# Fitting a nanobody to a DUF1883 domain-containing protein

The site on this DUF1883 domain-containing protein posed a mixed chemical problem. Small nonpolar residues offered little to grip, while nearby arginines, a tyrosine and exposed backbone groups needed polar partners to replace the water that binding would displace.

Target sequence: MSNFIHSREFLSAGDIVIVECDHQCNVRVMDDANFQDYRRGGQHRYYGGFYQRLPARIAIPHDGYWNTTIDLGGGRANIRYNIGYLKNRAA

Starting nanobody: EVQLVESGGGVVQPGGSLRLSCVASRIDYNPELMAWYRQTPGNQRDWLATILLSGETHYADSVKGRFTVSRDNAKNTVYLQMNSLRPEDTALYYCRDLINNYWGQGTLVTVSS

The two are predicted to dock like this:
Amino acid sequence: MSNFIHSREFLSAGDIVIVECDHQCNVRVMDDANFQDYRRGGQHRYYGGFYQRLPARIAIPHDGYWNTTIDLGGGRANIRYNIGYLKNRAA
Amino acid sequence: EVQLVESGGGVVQPGGSLRLSCVASRIDYNPELMAWYRQTPGNQRDWLATILLSGETHYADSVKGRFTVSRDNAKNTVYLQMNSLRPEDTALYYCRDLINNYWGQGTLVTVSS
């Protein structure tokens, strides 16, 4: 099947997705529709990209459910990772 | 540091229009993500719209079709055009830099007959 790590979370505008990984990787943050396109191998829109240095910090532009993925460009490896969220920044 | 200053609030009748401005205190300040919020007494600030440096925009369902966010990067200014205003749009309106988490002090919009 697909070789990627995935987390889905409701996030608000201004929340930050923080991805840590012990390997350079692609980190993508997508809405549900674009995540379905990503899974199918189709064209999709996302925030993020390829990170040679971690952690990656990706700001959320609007409220909604967001899908964060980590992949190694088709490669496989046992990696240590964390997907975290910095929330409640709208004080 | 940077200060964000909203203006353009006022009293308007239902069905009317207002244009809000958010001006940054520094001329080189063009953050990637700028947003508008509003707050009624006793409630959390509600997100309304986001505009990216590219011009890409996003809107809350409650204001789609009635509000338009835009930006003029040469003036370090973000605008919110509010049309077809309703009494429930009465609120204190804030702009926010989503990246650096700076807020303005707000500008009051009152929609009443």

All structures and binding outcomes here were computed, and none was tested experimentally. Every swap was made in the binder, and numbering runs sequentially along each chain rather than following an antibody scheme.

## Tyrosine 29 to phenylalanine, proline 31 to leucine

This variant was predicted to bind far worse than the starting design. Neither original residue, both in the first binding loop (CDR1), steadily touched the target, yet the variant found no reliable pose. Losing proline's rigidity or tyrosine's hydroxyl may have disturbed the loop.

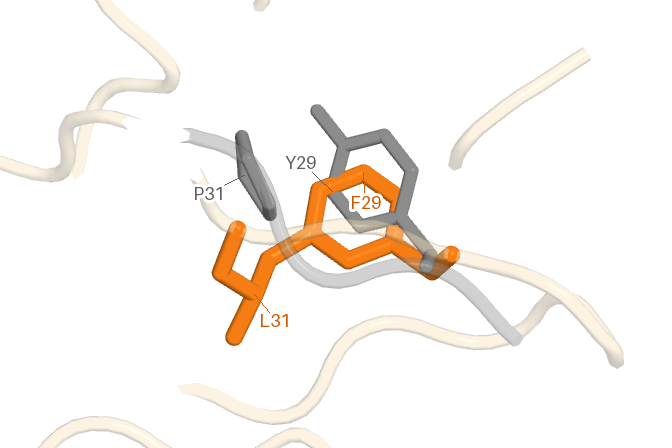
Tyrosine 29 to phenylalanine and proline 31 to leucine are overlaid on the earlier pose, with old side chains gray, new ones orange and no target residues (blue elsewhere) within range. Only one of the repeated predictions is pictured each time, with dashes for its possible hydrogen bonds; the text follows the consensus of the predictions, so the two can differ.

## Leucine 52 to glycine, arginine 96 to lysine, leucine 98 to tyrosine

The binder bearing these swaps fell far short of the starting design in prediction, with no dependable pose. Leu52 in CDR2 had only grazed the target. In CDR3, Arg96 and Leu98 had both hydrogen-bonded to target Arg89, and Leu98 had lain against target Ala13 and Gly14, where tyrosine may have been too bulky.

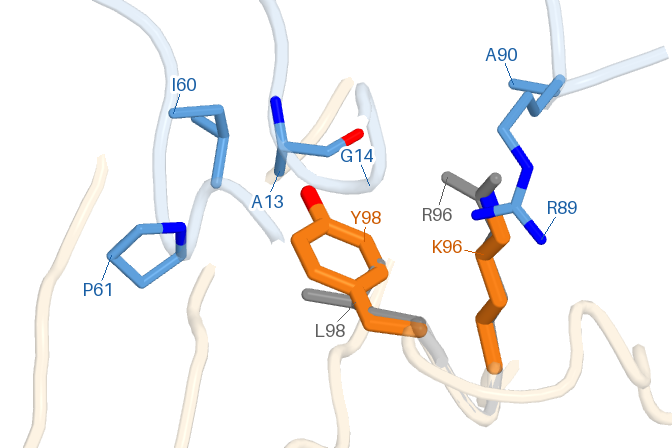
Leucine 98 to tyrosine and arginine 96 to lysine are overlaid on the earlier pose near target Gly14 and Arg89.

## Leucine 33 to methionine, asparagine 100 to aspartate

With these swaps in place, the binder was predicted to outperform the starting design, and it became the best design so far. Met33 in CDR1 kept leucine's contacts with target Ala59 and Pro61, while Asp100 in CDR3, like asparagine, only brushed target Arg89. Binder Leu98 newly reached Pro61 and binder Ile99 reached Ala59, suggesting that flexible methionine let its neighbors settle closer, though neither swap was tried alone.

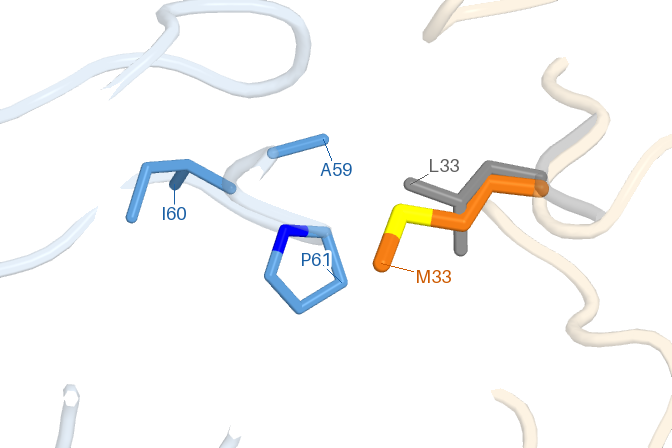
Leucine 33 to methionine is shown beside target Ala59, Ile60 and Pro61.

## Aspartate 100 to glutamine

When modeled, this swap appeared to leave binding about unchanged, so Asp100 stayed. Both side chains scarcely met target Arg89, suggesting that the negative charge contributed little.

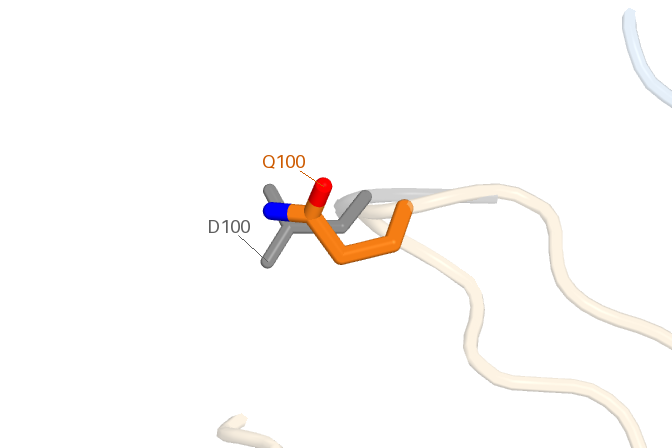
Aspartate 100 to glutamine is shown with no target residue close enough to draw.

## Isoleucine 99 to leucine

Against the best design so far, the Leu99 variant was predicted to bind tighter and was carried forward. This CDR3 residue kept its backbone hydrogen bond to target Arg89 and its contact with Ala59, and added target Arg57. Leucine branches farther from the backbone, which may have helped it reach arginine's nonpolar stem. Binder Leu52 also gained packing on target Tyr47, although Leu98 lost some of its own.

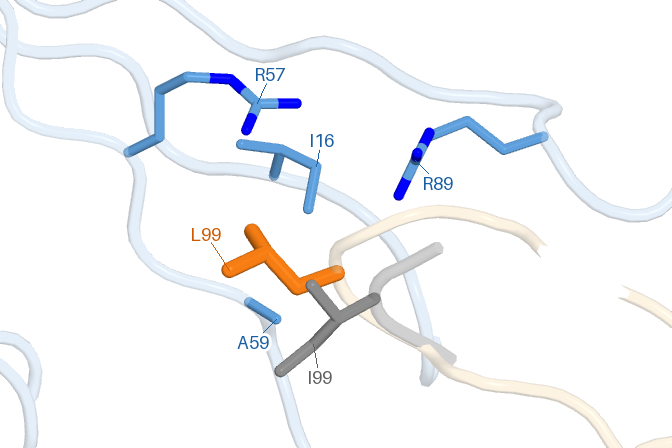
Isoleucine 99 to leucine is shown among target Ile16, Arg57, Ala59 and Arg89.

## Histidine 58 to tyrosine

This CDR2 swap was computed to be unfavorable. Histidine had rested on target His62; tyrosine added packing on target Pro61 and a hydrogen bond to target Tyr47. However, binder Glu56 lost its bond to Tyr47, and binder Asn101 its bond to the target's Arg89 backbone. The new bond apparently displaced an existing one.

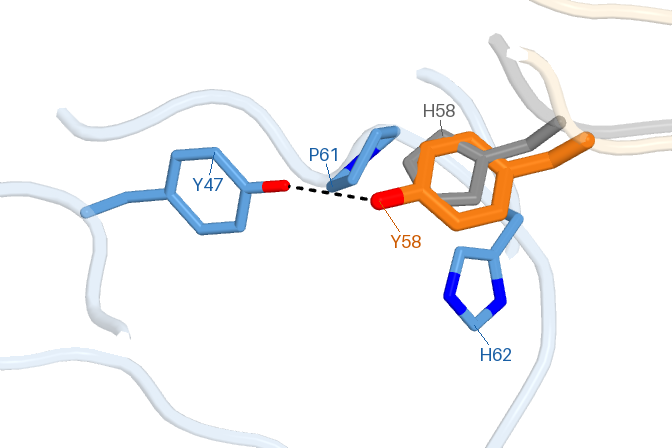
Histidine 58 to tyrosine is shown beside target Tyr47, Pro61 and His62.

## Glutamate 56 to histidine, histidine 58 to tyrosine

This variant was expected to bind far worse than the best design so far. Tyr58 again bonded to target Tyr47, but His56 in CDR2 gave up glutamate's bond to that residue and only skimmed target Arg45. The histidine seemed poorly placed to compensate.

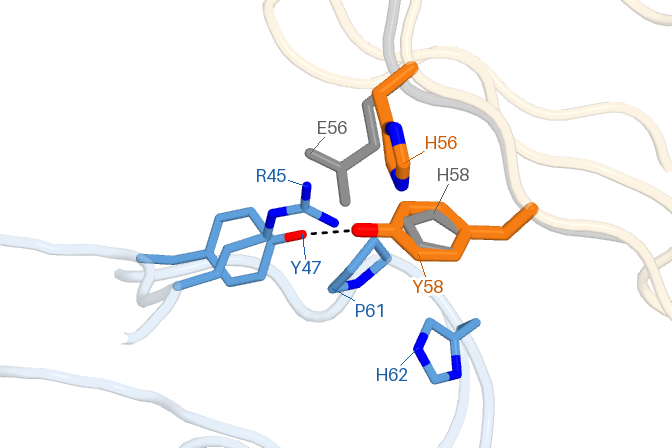
Glutamate 56 to histidine and histidine 58 to tyrosine are shown near target Arg45, Tyr47 and His62.

## Threonine 50 to valine

The binder bearing Val50 greatly underperformed the best design so far in the model. Valine still packed against target Pro61 but lost this CDR2 position's hydrogen bond to the Pro61 backbone. Because the two side chains are similar in shape, the missing hydroxyl was the likely cause.

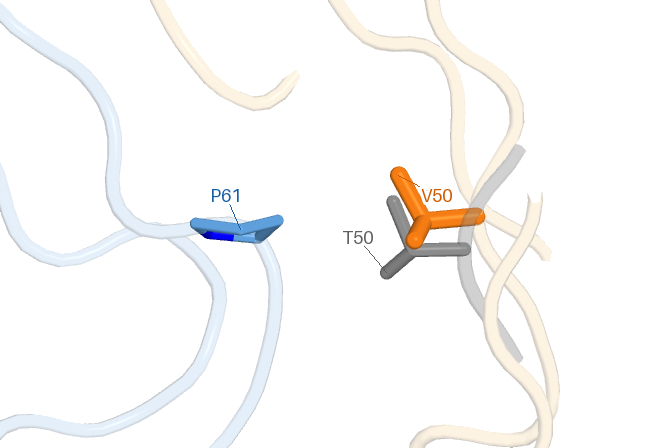
Threonine 50 to valine is shown against target Pro61.

## Leucine 52 to proline, glutamate 56 to histidine, histidine 58 to tyrosine

With all three in place, the binder was predicted to surpass the best design so far, and replaced it. Pro52 packed on target Tyr47 as leucine had. His56 now packed against and hydrogen-bonded to target Arg45, while Tyr58 bonded to both Arg45 and Tyr47 and lay against target Tyr47, Pro61 and His62.

Only proline distinguished this variant from the earlier His56 and Tyr58 pair. Its ring restricts the backbone and may have shaped CDR2 so that both side chains reached Arg45.

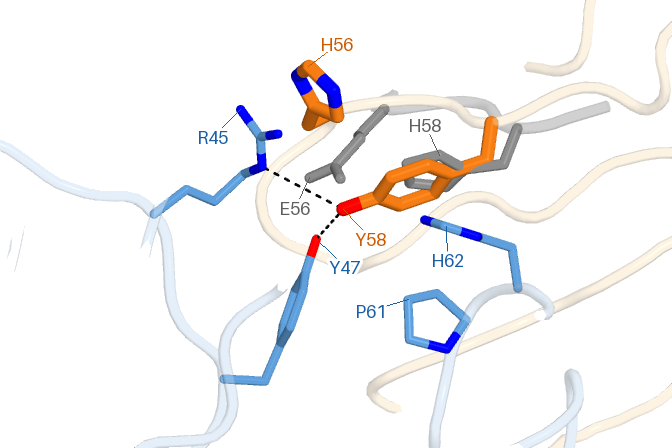
Glutamate 56 to histidine and histidine 58 to tyrosine are shown with target Arg45, Tyr47, Pro61 and His62.

## Proline 52 to phenylalanine, histidine 56 to glutamate, leucine 99 to isoleucine

Modeled together, these swaps appeared to impair binding severely, leaving no trustworthy pose. They replaced Pro52 against target Tyr47, His56 against Arg45 and Leu99 against Ile16, Arg57 and Ala59. Two parts of the interface changed at once, so no single swap could be blamed.

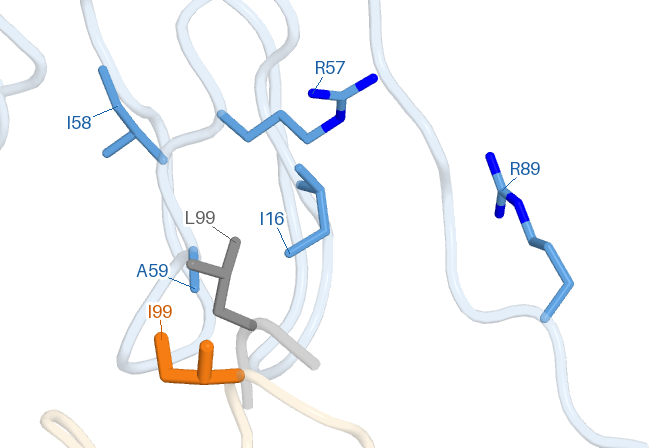
Leucine 99 to isoleucine is shown near target Ile16, Arg57 and Ala59.

## Methionine 33 to valine, aspartate 100 to asparagine

Compared with the best design so far, this variant was predicted to bind much more weakly. Met33 had spanned target Tyr47, Ala59 and Pro61, whereas the shorter valine just grazed Ala59. Position 100 remained peripheral, making lost reach at 33 the likelier explanation.

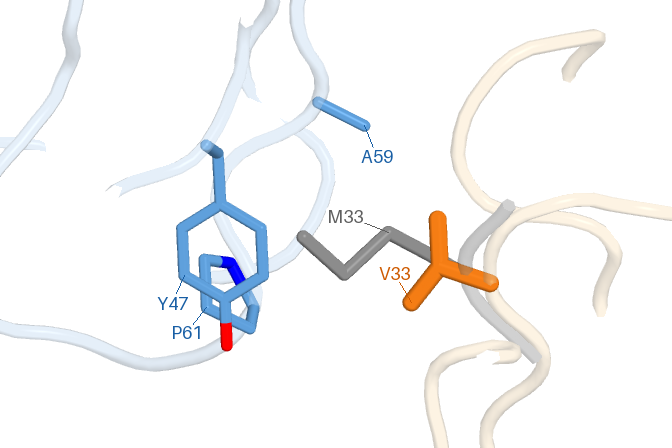
Methionine 33 to valine is shown beside target Tyr47, Ala59 and Pro61.

## Arginine 96 to phenylalanine

The prediction for this swap was strongly unfavorable. Phenylalanine removed a positive charge close to target Arg89, but it could not keep arginine's hydrogen bond to that residue's backbone and hardly reached target Ala90. Binder Asn101 also lost its bond to Arg89. These contacts apparently outweighed any repulsion.

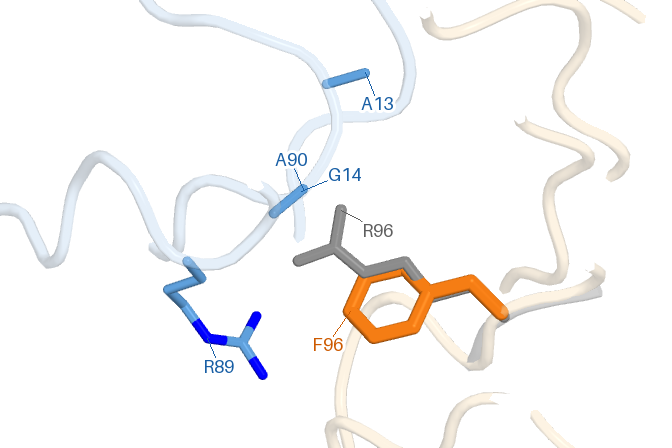
Arginine 96 to phenylalanine is shown near target Arg89 and Ala90.

## Methionine 33 to phenylalanine, asparagine 101 to glutamine

This variant probably bound worse, according to the model. Phe33 kept methionine's three partners, but the longer Gln101 in CDR3 bonded to the target backbone at Gly14 instead of Arg89. Binder Arg96 lost its bond to Arg89 too, and binder Tyr58 its bond to target Arg45. Either swap could have shifted the fit.

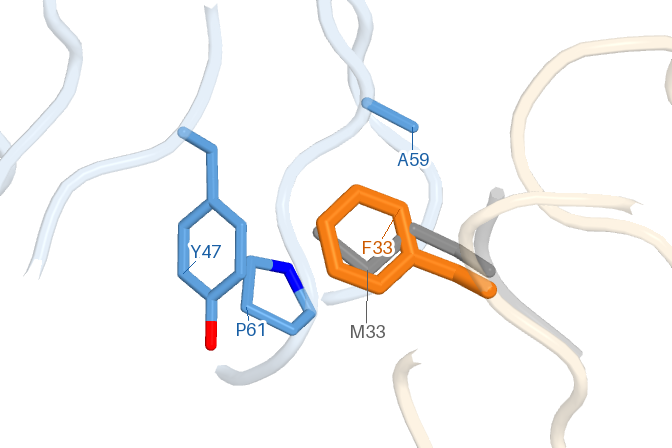
Methionine 33 to phenylalanine is shown against target Tyr47, Ala59 and Pro61.

## Leucine 98 to alanine

The binder bearing Ala98 was predicted to fall far below the best design so far and had no reliable pose. Leucine had covered target Gly14 and bonded through its backbone to target Arg89. Alanine has the same backbone groups, so the side chain's bulk probably helped seat the loop.

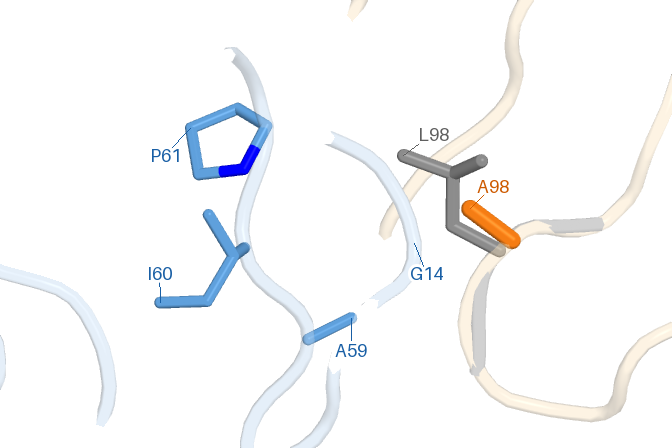
Leucine 98 to alanine is overlaid on the earlier pose near target Gly14 and Pro61.

## Serine 54 to glutamate, tyrosine 58 to isoleucine, leucine 99 to isoleucine

With these swaps in place, the binder fared far worse in prediction, and its placement was uncertain. Ser54 in CDR2 had been marginal, but isoleucine could not supply Tyr58's hydrogen bonds to target Arg45 and Tyr47. Giving up Leu99, earlier preferred to isoleucine, may have added to the cost.

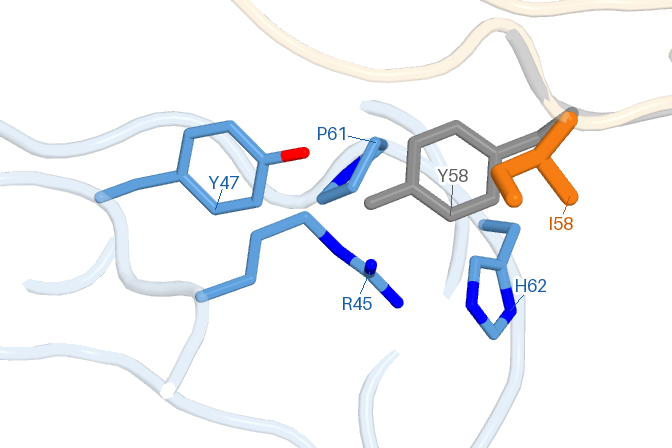
Tyrosine 58 to isoleucine is overlaid on the earlier pose near target Arg45, Tyr47 and His62.

## Glutamate 32 to valine, proline 52 to valine

In the model, this pair appeared to weaken binding greatly. Position 32 in CDR1 lost its faint contact with target Tyr47, and Val52 only brushed the ring on which proline had packed. Binder Tyr58 lost its bond to target Arg45, consistent with proline organizing CDR2, though Val32 may have contributed.

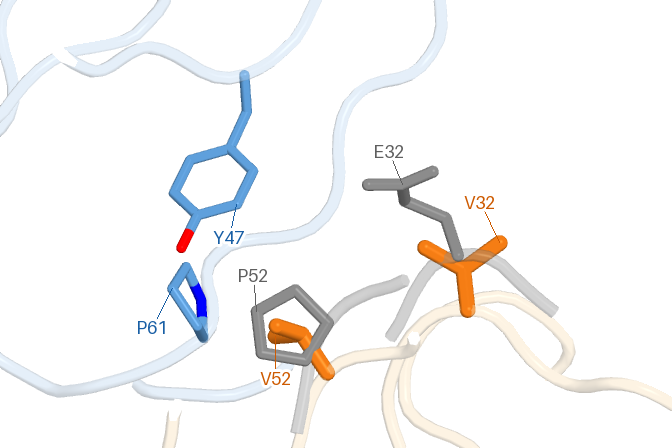
Glutamate 32 to valine and proline 52 to valine are shown near target Tyr47 and Pro61.

## Threonine 50 to isoleucine, arginine 96 to asparagine, leucine 99 to methionine

Set against the best design so far, this variant was expected to bind far more weakly and gave no credible pose. Ile50 lacked the hydroxyl that had bonded to target Pro61, and Asn96 was probably too short for the target's Arg89 backbone. Met99's effect could not be separated from theirs.

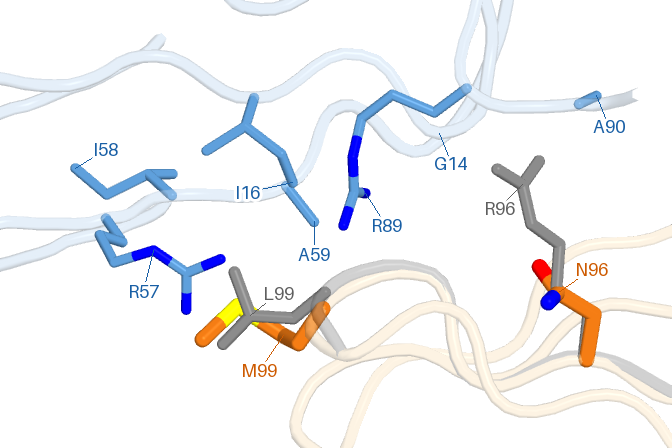
Leucine 99 to methionine and arginine 96 to asparagine are overlaid on the earlier pose near target Ile16, Ala59 and Arg89.

## Leucine 99 to tyrosine

This swap was computed to be highly unfavorable. Tyrosine gained packing on target Ile58 and a hydrogen bond to the Ala59 backbone, but left target Ile16 and Arg57. Both it and binder Arg96 lost their bonds to target Arg89, suggesting that the large ring displaced CDR3.

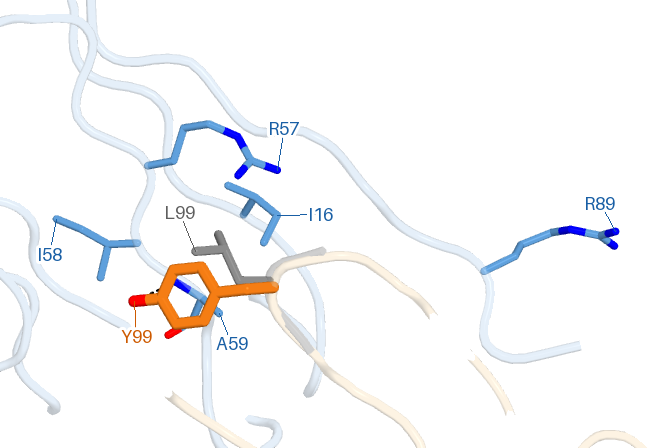
Leucine 99 to tyrosine is shown among target Ile16, Arg57, Ile58, Ala59 and Arg89.

## What the target asked of a binder

The best design overall carried Met33, Pro52, His56, Tyr58, Leu99 and Asp100. It had a confidently modeled interface and was predicted to bind far better than the start.

Final sequence: EVQLVESGGGVVQPGGSLRLSCVASRIDYNPEMMAWYRQTPGNQRDWLATIPLSGHTYYADSVKGRFTVSRDNAKNTVYLQMNSLRPEDTALYYCRDLLDNYWGQGTLVTVSS

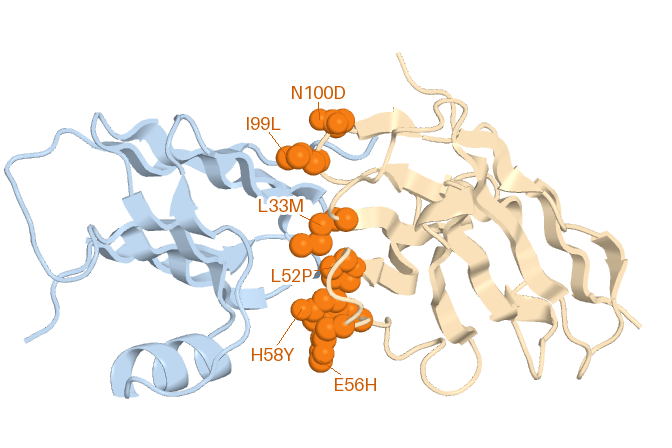
The final complex is shown with the target pale blue, the binder pale orange and the changed side chains as orange spheres.

The predictions favored satisfying the target's exposed backbone, with a hydroxyl at binder position 50 for Pro61, and with binder Arg96, Asn101 and the main chain at 98 and 99 for Arg89. They favored medium-sized nonpolar side chains for packing: Met33 over target Ala59 and Pro61, Leu98 over Gly14, and Leu99 against Ile16, Arg57 and Ala59. Framework Trp47 and Trp103 added contacts but were never varied. At target Arg45 and Tyr47, the polar rings of binder His56 and Tyr58 were favored only when accompanied by Pro52.

Position 100 tolerated a neutral polar side chain. The models argued against nonpolar replacements at 50 or 96, shrinking 98, placing a large ring at 99, and accepting a new hydrogen bond at the expense of established ones.